Design review: an antibody Fv against a Bacillaceae HTH cro/C1-type domain

The surface this antibody covers is a mixed one. Acidic and basic side chains stand on the target's helices beside small greasy patches, and two loops offer exposed backbone and a few more greasy contacts. The target is an HTH cro/C1-type domain-containing protein from Bacillaceae, and the sequence shown may be only one domain of it. Domains of this family typically bind DNA. The binder is an Fv, a paired heavy and light variable domain. Every structure and every binding effect described here was calculated, not measured, and would need laboratory work to confirm.

Target sequence: MTVLREIRESKGYTINEVSKGSQIPSSTLYDVESGRKGLITSRAKSIANFLGVPIENLFFATYYRAKLE

Starting design, heavy then light chain: VH: QVQLQQSGAELVKPGASVKISCKASGYTFTSYFMNWVKQRPGKGLEWIGQIYVKFGITNYNGKFKGKATLTADKSSSTAYMQFSSLTSEDSAVYFCARTDRLYGGAFAYWGQGTTLTVSS VL: DIQMTQTTSSLSASLGDRVSISCRASQDVSKYLNWYQQKPDGTVKLLIHYGSKLASGVPSRFSGSGFGTDYSLTITNLEQEDIATYFCQQIYNGSITFGAGTKLEIK

Modelled complex:
């Protein structure tokens, strides 16, 4: 169970209601919440804003920067 | 039985800090949001913020950011709210209240309230 | 922030009456609207959640209705114990707000 799922359930929201409030399809939210799929930053922010929690508490900020020689 | 027992009344001077406690029993303390609510006469109820104890995740009303700090001690099943830089506008009754997923996120259990008086 | 408006600050009624208390949100709260009762001794109790669902142990003479921005709490067959202040609350998003309350007095 991801932190995102636990927070959503603890606040009493269904996937459909987060989908409406974040403008992210329910099918995408199921995959994201299971940990199987990542999101671009704008979508992750939309979820965090709807839930009222900092984005860094819900998601890993993952990106790779090319190594300098 | 779920019970939320708050610390006793506080009388403090302007500019001081105070820490109000809410001791929880009868449920798994770490698995719920704990909320804090302010009540001044004539102003009704005002939500201060919440903490999800397991992860220490907080969400504050913007009016109280920088003013209130929410913490929890898992070992004693106690939530805390600390106020800094107190003024007379902080004189109020403060409640802790637990969010309940069985009631769609509503505040199903409330503490008895703690009266804070800020007096010069 | 979503503002919650209870335009009636106090209400007086007789035992056995039916009363309704209104609550309006500044935007659609999708039934994430709760009602609380605060007795004169200061104790607070959840009555209604999700616009219309009765909390455990709450008498059936309490009911909630509404959709979108407009909600109401209805109390039938008023009893002496219903003397209290009633607050609506929205929890739709990360900002939680209450109405100013409606004080119920019984003559």
């Amino acid at each position: 169970m991801t932190v995102l799922r636990e927070i959503r359930e603890s606040k009493g929201y269904t996937i459909n209601e987060v989908s409406k409030g974040s403008q992210i399809p329910s099918s995408t939210l199921y995959d994201v919440e299971s940990g199987r799929k990542g999101l671009i930053t704008s979508r992750a922010k939309s979820i965090a804003n709807f839930l009222g929690v900092p984005i860094e508490n819900l998601f890993f900020a993952t990106y790779y920067r090319a190594k300098l020689e | 039985q779920v019970q939320l027992q708050q610390s006793g009344a506080e009388l403090v001077k302007p500019g001081a800090s105070v820490k109000i406690s809410c001791k929880a029993s009868g449920y798994t303390f770490t698995s719920y949001f704990m909320n804090w609510v302010k009540q001044r006469p004539g102003k009704g109820l005002e939500w201060i913020g919440q903490i999800y104890v397991k992860f220490g995740i907080t969400n504050y009303n913007g009016k109280f950011k920088g003013k209130a700090t929410l913490t929890a001690d898992k070992s004693s099943s106690t939530a805390y709210m600390q106020f800094s830089s107190l003024t007379s506008e902080d004189s109020a009754v403060y409640f802790c209240a637990r969010t309940d997923r069985l009631y769609g996120g509503a505040f199903a259990y409330w503490g008895q309230g703690t009266t804070l008086t800020v007096s010069s | 922030d979503i503002q919650m408006t209870q335009t009636t600050s106090s209400l007086s009624a007789s035992l056995g009456d039916r009363v309704s208390i209104s609550c309006r949100a500044s935007q659609d709260v999708s039934k994430y609207l709760n009602w609380y009762q605060q007795k004169p001794d200061g104790t607070v109790k959840l009555l209604i959640h999700y616009g219309s669902k009765l909390a455990s142990g709450v008498p059936s003479r309490f009911s909630g209705s509404g959709f979108g921005t407009d909600y109401s709490l209805t109390i039938t067959n008023l009893e002496q114990e219903d003397i209290a202040t009633y607050f609506c609350q929205q929890i739709y998003n990360g900002s939680i707000t209450f109405g100013a309350g409606t004080k119920l007095e019984i003559k």

Binder residues carry the prefix H: or L:, and residues without a prefix belong to the target. Numbers run straight along each chain and do not follow an antibody numbering scheme.

In the starting model, the heavy chain covers the first helix. H:Phe33 lies against Ile7, Ser10 and Lys11, while H:Tyr52, H:Lys54 and H:Phe55 gather around Glu6. H:Ile57 and H:Asn59 reach toward the loop at Gly52 and Val53. The light chain sits over Tyr13, Glu17 and Phe50, and much of its hold comes from the backbone of CDR-L3. In each round, one or two edits were made to the running best, which was replaced only when predicted binding improved.

Round 1 combined H:Tyr52Lys in CDR-H2 with H:Thr99His in CDR-H3. Predicted binding was far weaker, and the starting design remained the running best. H:Tyr52 had hydrogen bonds to Glu6 and Ser10 and lay against both of them and Ile7, whereas H:Thr99 made only marginal contact with Ser10. Neither new side chain could be placed reliably. Lysine can offer charge to Glu6 but has no aromatic ring to cover Ile7, which may be part of the loss. The two edits were not separated.

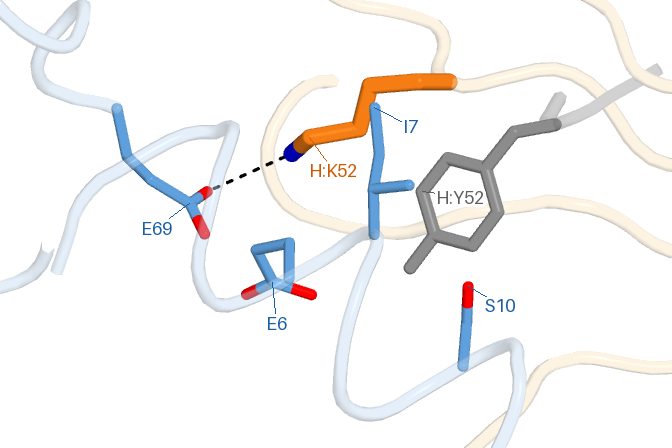
Close-up of H:Tyr52Lys, with the old side chain in gray, the new one in orange and target residues including Glu6, Ile7 and Ser10 in blue. The close-ups each come from a single predicted structure, whose polar contacts are dashed; the discussion ignores those that don't recur across predictions.

Round 2 paired H:Tyr52Trp with H:Lys54Arg, both in CDR-H2. The pair is predicted to impair binding severely, so the running best did not change. Before the edits, H:Tyr52 bonded to Glu6 and Ser10, and H:Lys54 formed a salt bridge with Glu6. Afterwards the model gave no dependable position for either replacement. Tryptophan keeps an aromatic ring but lacks tyrosine's hydroxyl, a plausible cost beside two polar partners. Arginine keeps the positive charge, so charge alone does not account for the result, and the share owed to each edit is unknown.

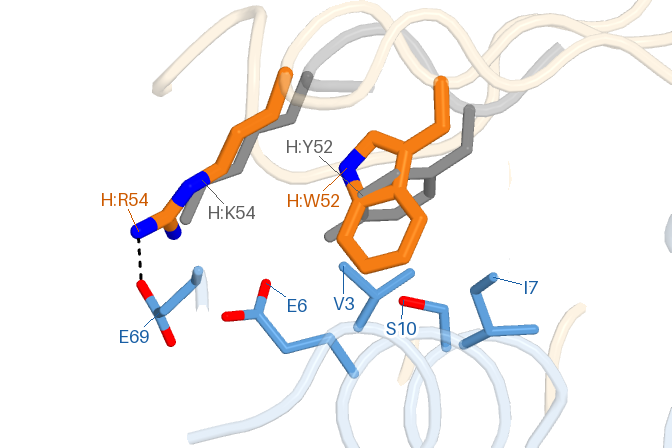
Close-up of H:Tyr52Trp and H:Lys54Arg, with target residues including Val3, Glu6, Ile7 and Ser10.

Round 3 made one edit in CDR-L3, L:Asn93Val. Computed binding went down, and the running best was kept. L:Asn93 had been hydrogen-bonding to Tyr13 through its own backbone while its side chain rested against Phe50. The valine had no trustworthy placement, so it is unclear which of these contacts survived. Asparagine and valine are similar in size, and the contacts do not explain the drop.

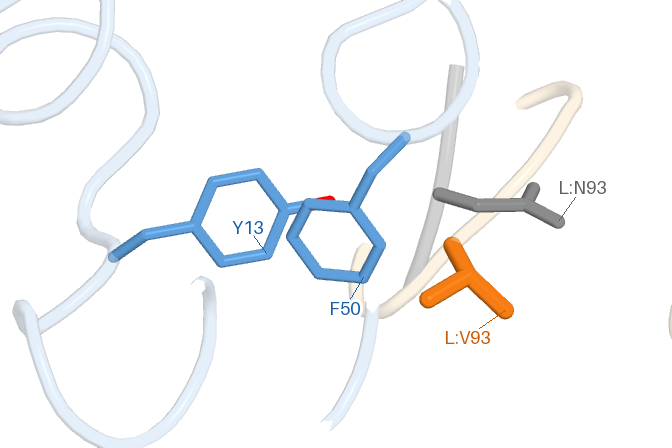
Close-up of L:Asn93Val, with target Tyr13 and Phe50.

Round 4 tested H:Lys54Asn in CDR-H2. Predicted binding was far weaker, and the edit was not carried forward. The lysine's recorded role was its salt bridge with Glu6. Asparagine is polar but uncharged, so it cannot form that bridge, and the model found no settled position for it. Loss of the positive charge opposite an acidic residue is the likeliest reason.

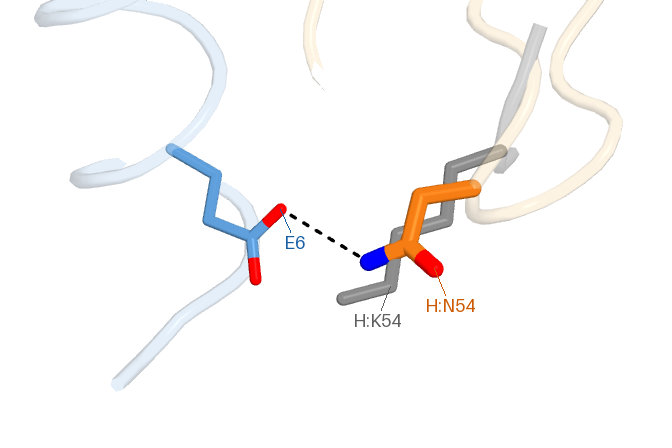
Close-up of H:Lys54Asn, with target Glu6.

Round 5 changed two neighbors in CDR-L3, L:Tyr92Phe and L:Asn93Gly. Together they are predicted to improve binding, and the design carrying both became the running best. Both original residues had backbone hydrogen bonds to Tyr13 and lay against Phe50. In the new model, L:Phe92 gives up its backbone bond but spreads over Glu17, Lys20 and Phe50, while L:Gly93 keeps its own bond to Tyr13. Elsewhere, L:Asp28 gains a salt bridge with Lys20, and the side chain of L:Tyr32 a hydrogen bond to the backbone of Gly12. The broader aromatic contact may help, but no variant shows which edit mattered more.

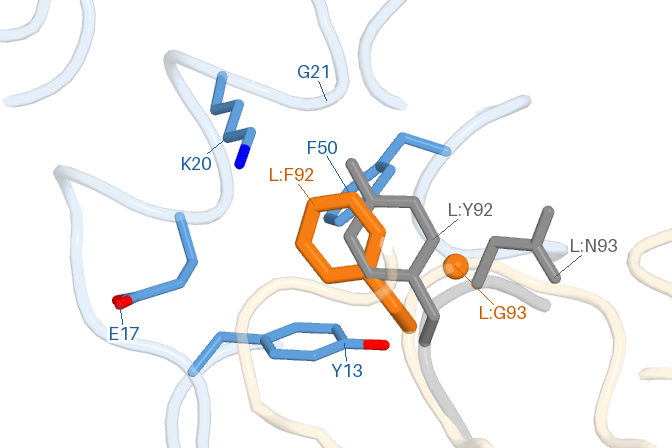
Close-up of L:Tyr92Phe and L:Asn93Gly, with target Tyr13, Glu17, Lys20, Gly21 and Phe50.

Round 6 returned to the second of those positions with L:Gly93Val. Computed binding went down sharply, and glycine stayed in the running best. L:Gly93 has no side chain to speak of and contributes its backbone hydrogen bond to Tyr13. Valine could not be modelled there with confidence. Its added bulk may be hard to fit so close to Tyr13. Valine has now done poorly at this position in place of both asparagine and glycine.

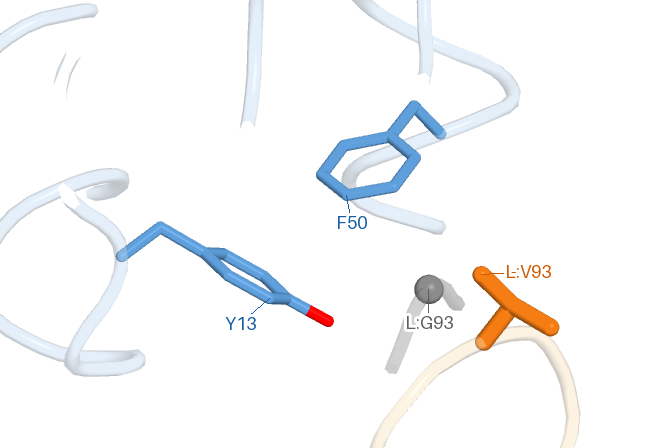
Close-up of L:Gly93Val, with target Tyr13 and Phe50.

Round 7 introduced H:Ile57Lys in CDR-H2. It is predicted to impair binding greatly, and the running best was unchanged. H:Ile57 sits against Ile7, Val53 and Asn57, bridging the first helix and the later loop. The lysine had no reliable pose. A charged side chain is poorly suited to a spot where two of the three neighbors are greasy, which probably accounts for at least some of the loss.

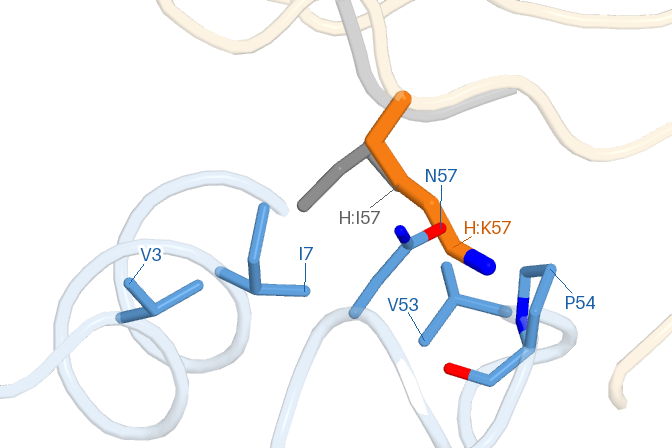
The H:Ile57Lys variant laid onto the earlier design's pose, with target residues including Ile7, Val53 and Asn57.

Round 8 placed H:Gly104Arg in CDR-H3. Predicted binding was stronger, and the edit was carried into the running best. The glycine had touched Lys11 and Gly12 only marginally. The arginine reaches Glu17 and forms a salt bridge with it, and L:Tyr32 also gains a hydrogen bond to Glu17. Since this was the only edit, the gain can be assigned to it, most likely through the pairing of opposite charges where there had been almost no contact.

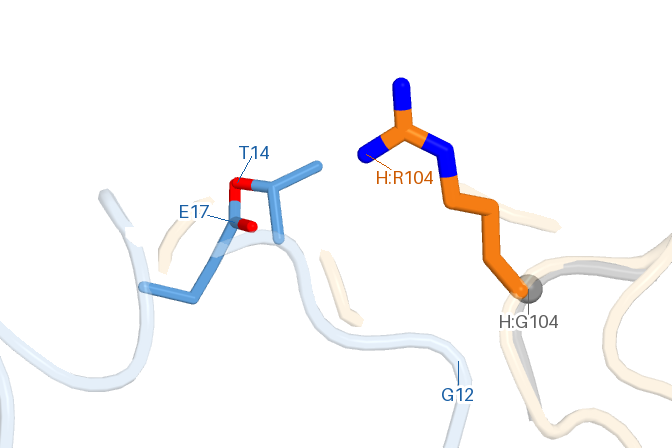
Close-up of H:Gly104Arg, with target Gly12, Thr14 and Glu17.

Round 9 made the edit L:Tyr32Arg in CDR-L1. Computed binding went down, and tyrosine was retained. L:Tyr32 had used its side chain to bond to Glu17 and to the backbone of Gly12, while lying against Gly12, Tyr13 and Glu17. The arginine looks well connected on paper, with a salt bridge to Glu17, hydrogen bonds to the backbone of Lys11 and Gly12, and contact with Tyr13. Yet H:Arg101 loses its contact with Glu9, and L:Phe92 its contact with Glu17. With H:Arg104 already paired with Glu17, a second positive charge there may add little.

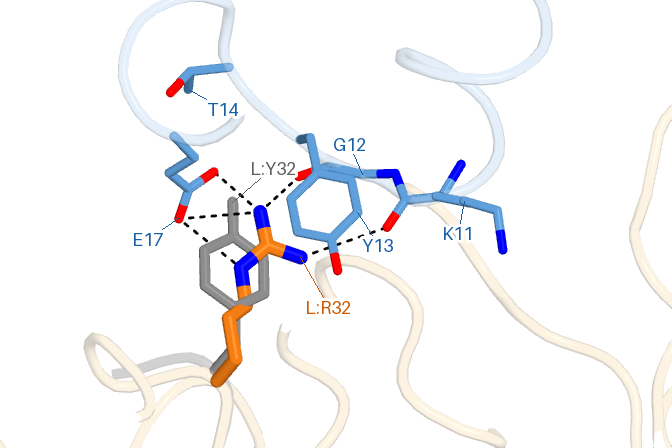
Close-up of L:Tyr32Arg, with target residues including Lys11, Gly12, Tyr13 and Glu17.

Round 10 moved to CDR-L2 with L:Tyr50Arg. Predicted binding was weaker, and the running best stood. L:Tyr50 sits at the margin of the interface, just brushing Glu17. The arginine makes no lasting contact with the target, despite its charge. The side chain of H:Asn59 gains a hydrogen bond to the backbone of Gly52, which evidently does not compensate in the prediction. The contacts leave the drop largely unexplained.

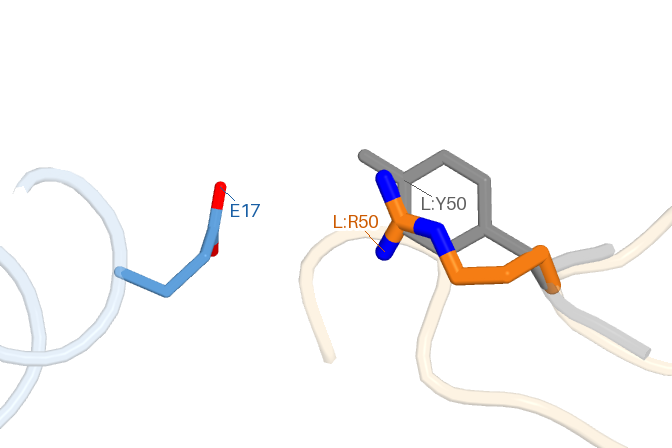
Close-up of L:Tyr50Arg, with target Glu17.

Round 11 used the other common basic residue at the same position, L:Tyr50Lys. The computed loss was large, and tyrosine again stayed. Unlike the arginine, this lysine does form a salt bridge with Glu17, but L:Phe92 no longer touches that residue. As in round 9, Glu17 already had H:Arg104 as a partner, so another positive charge may have had little to offer. That does not explain why the predicted loss was so large.

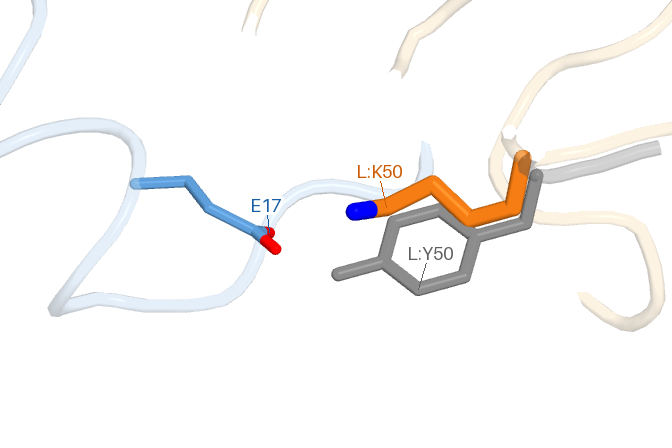
Close-up of L:Tyr50Lys, with target Glu17.

Round 12 tried H:Phe55Met in CDR-H2. Predicted binding was essentially unchanged, and the running best kept its phenylalanine. Both side chains lie against Val3 and Glu6. They are also both large and greasy, which is probably why one can stand in for the other. An aromatic ring does not appear to be essential here.

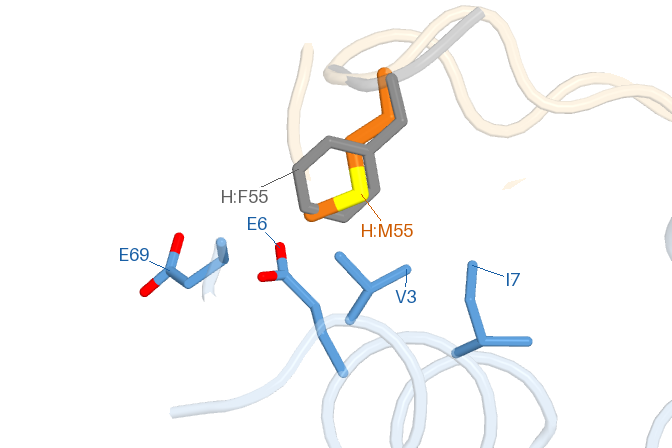
Close-up of H:Phe55Met, with target residues including Val3, Glu6 and Ile7.

Round 13 came back to CDR-L1 with L:Tyr32Leu. Computed binding went up, and leucine entered the running best. The tyrosine's hydrogen bonds to Glu17 and to the backbone of Gly12 disappear, as does its contact with Gly12. Leucine still rests against Tyr13 and Glu17, and L:Phe92 shifts from Glu17 to Gly21. The model therefore favors a smaller, greasy side chain beside Tyr13 even at the price of hydrogen bonds, perhaps because H:Arg104 already serves Glu17.

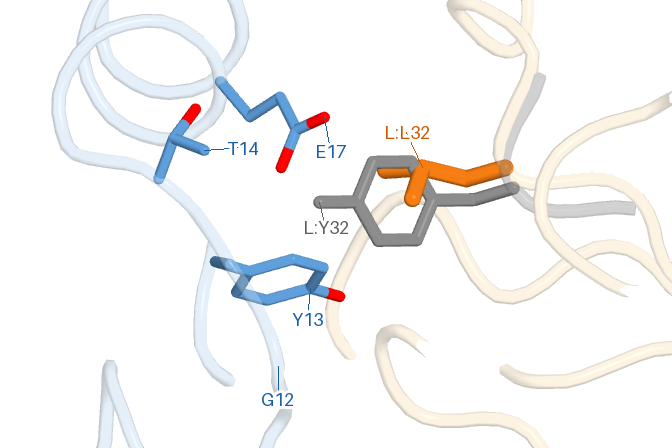
Close-up of L:Tyr32Leu, with target Gly12, Tyr13, Thr14 and Glu17.

Round 14 put L:Gly94Arg into CDR-L3. It is predicted to impair binding, and the running best was left alone. L:Gly94 shares a hydrogen bond with Phe50, backbone to backbone. With arginine that bond is gone, and the new side chain lies against Gly52 instead. A long, charged side chain probably needs more room than the glycine did, at the expense of the close backbone contact.

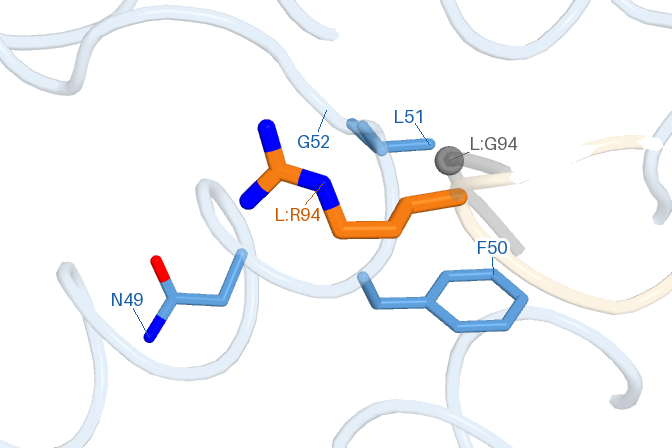
Close-up of L:Gly94Arg, with target Asn49, Phe50, Leu51 and Gly52.

Round 15 tested H:Tyr52Trp by itself. Predicted binding was far weaker, and tyrosine was kept. This time the tryptophan could be placed, and it touches only Ile7. Both hydrogen bonds, to Glu6 and Ser10, are lost. Nearby, H:Phe55 lets go of Glu6 and H:Ile57 of Ile7. The missing hydroxyl remains a reasonable explanation, and the edit is evidently harmful in the model without any change at H:Lys54.

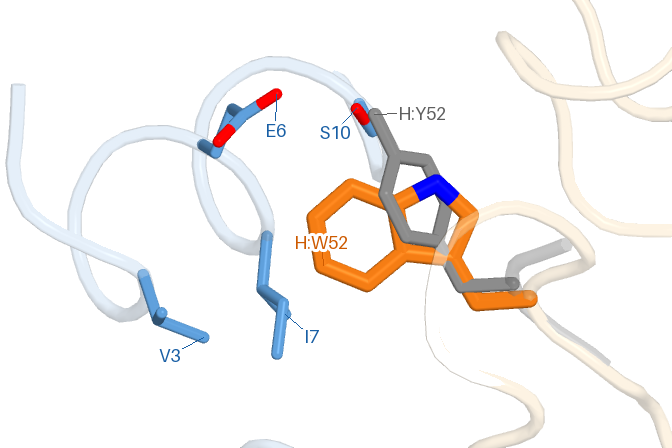
Close-up of H:Tyr52Trp, with target Val3, Glu6, Ile7 and Ser10.

Round 16 joined H:Gly105Asp in CDR-H3 to L:Gly94Phe in CDR-L3. Computed binding fell a long way, and neither edit was kept. H:Gly105 had only grazed Lys11 and Gly12, and the aspartate forms a salt bridge with Lys11. L:Phe94 covers Ala48, Asn49, Gly52 and Val53, but its backbone bond moves from Phe50 to Asn49. Meanwhile H:Phe33 loses contact with Ser10, H:Tyr52 its hydrogen bond to Ser10, and H:Arg104 its bond to the backbone of Gly12. The bulk of phenylalanine may have displaced these neighbors, though the aspartate could equally be involved.

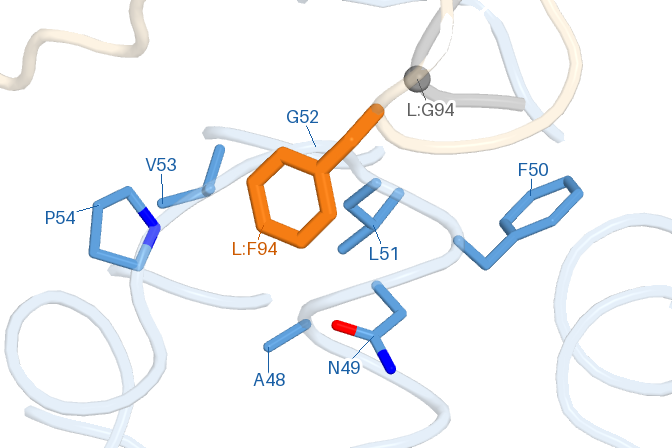
Close-up of L:Gly94Phe, with target residues including Ala48, Asn49, Phe50, Gly52 and Val53.

Round 17 brought together L:Ser30Asn in CDR-L1 and L:Phe92Met in CDR-L3. Predicted binding was weaker, and the running best was retained. L:Ser30 had a hydrogen bond to Lys20, while the asparagine merely lies against it. L:Phe92 had covered Lys20, Gly21 and Phe50, and the methionine reaches only Phe50. Losing the flat aromatic ring may matter, but the two edits cannot be told apart.

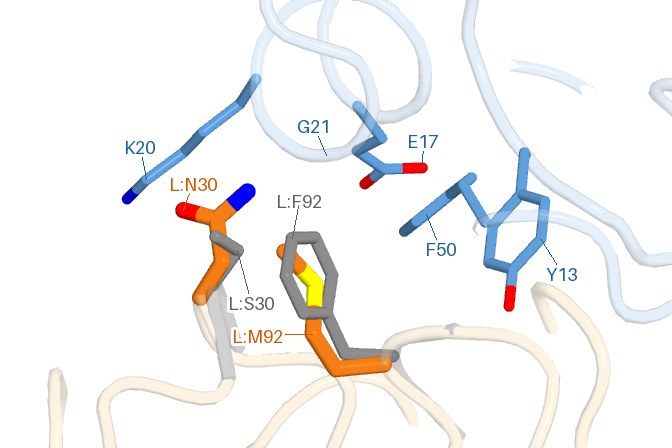
Close-up of L:Phe92Met and L:Ser30Asn, with target residues including Lys20, Gly21 and Phe50.

Round 18 coupled H:Tyr52Asn in CDR-H2 with L:Ile91Leu in CDR-L3. The pair is predicted to impair binding severely, and neither was adopted. H:Asn52 touches only Ile7, without the tyrosine's hydrogen bonds to Glu6 and Ser10. L:Leu91 keeps the backbone bond to Tyr13 that L:Ile91 had made, and H:Arg101 gains a hydrogen bond to Ser10. Asparagine is polar but small and has no ring, so it probably cannot replace tyrosine, although the leucine was not tested alone.

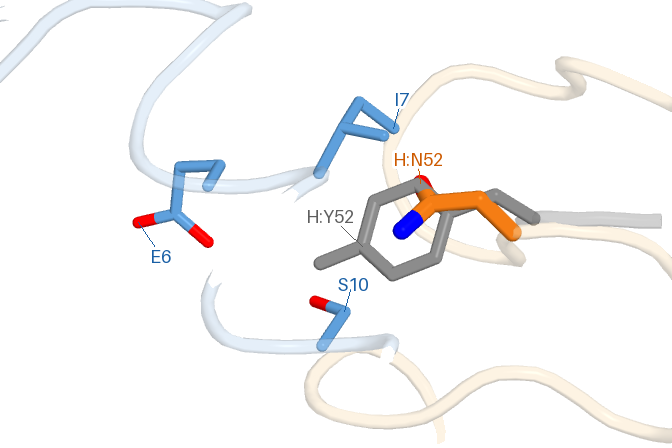
Close-up of H:Tyr52Asn, with target Glu6, Ile7 and Ser10.

The overall best is the design that emerged from round 13. It differs from the start by L:Tyr92Phe, L:Asn93Gly, H:Gly104Arg and L:Tyr32Leu, and its predicted binding is far stronger than that of the starting design.

Final design, heavy then light chain: VH: QVQLQQSGAELVKPGASVKISCKASGYTFTSYFMNWVKQRPGKGLEWIGQIYVKFGITNYNGKFKGKATLTADKSSSTAYMQFSSLTSEDSAVYFCARTDRLYRGAFAYWGQGTTLTVSS VL: DIQMTQTTSSLSASLGDRVSISCRASQDVSKLLNWYQQKPDGTVKLLIHYGSKLASGVPSRFSGSGFGTDYSLTITNLEQEDIATYFCQQIFGGSITFGAGTKLEIK

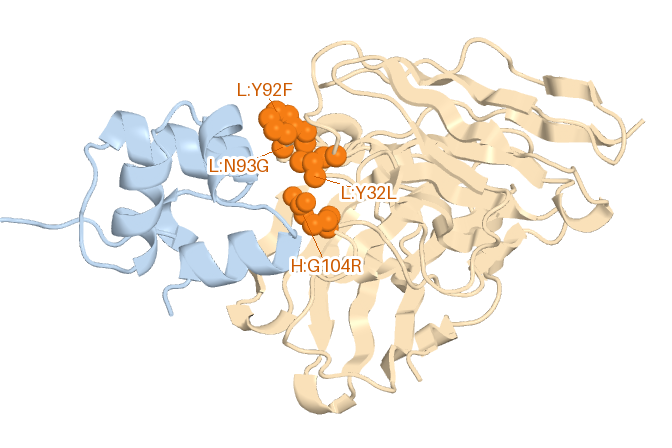
The whole final complex, with the target in pale blue, the binder in pale orange and the side chains that differ from the start as orange spheres.

What the predictions favor on this target is a heavy chain matched closely to the first helix. Position H:52 wants tyrosine, whose ring and hydroxyl together serve Glu6, Ile7 and Ser10. Lysine, tryptophan and asparagine all came out far worse there, though only tryptophan was tested alone. H:54 wants a positive charge facing Glu6. Asparagine failed on its own, while arginine was seen only beside a harmful edit and remains open. H:55 needs a large greasy side chain, either phenylalanine or methionine, and H:57 should stay greasy, since lysine did badly.

Around Glu17, one well-placed positive charge, H:Arg104, is favored. Adding another from L:32 or L:50 was predicted to hurt, even where a new salt bridge formed. L:32 does best with leucine against Tyr13, and L:50 is better left as tyrosine.

In CDR-L3, the backbone does much of the work. L:93 favors glycine and should not be valine, though glycine's benefit was seen only together with L:Phe92. L:94 also favors glycine: arginine weakened predicted binding alone, and phenylalanine did so alongside another edit. L:92 appears to want an aromatic, greasy side chain over Lys20, Gly21 and Phe50, with the caution that methionine was tested only in a pair. The broader lesson is that a new contact is no guarantee of a predicted gain. Several edits added salt bridges or covered more surface and still lost ground, often as neighboring contacts gave way.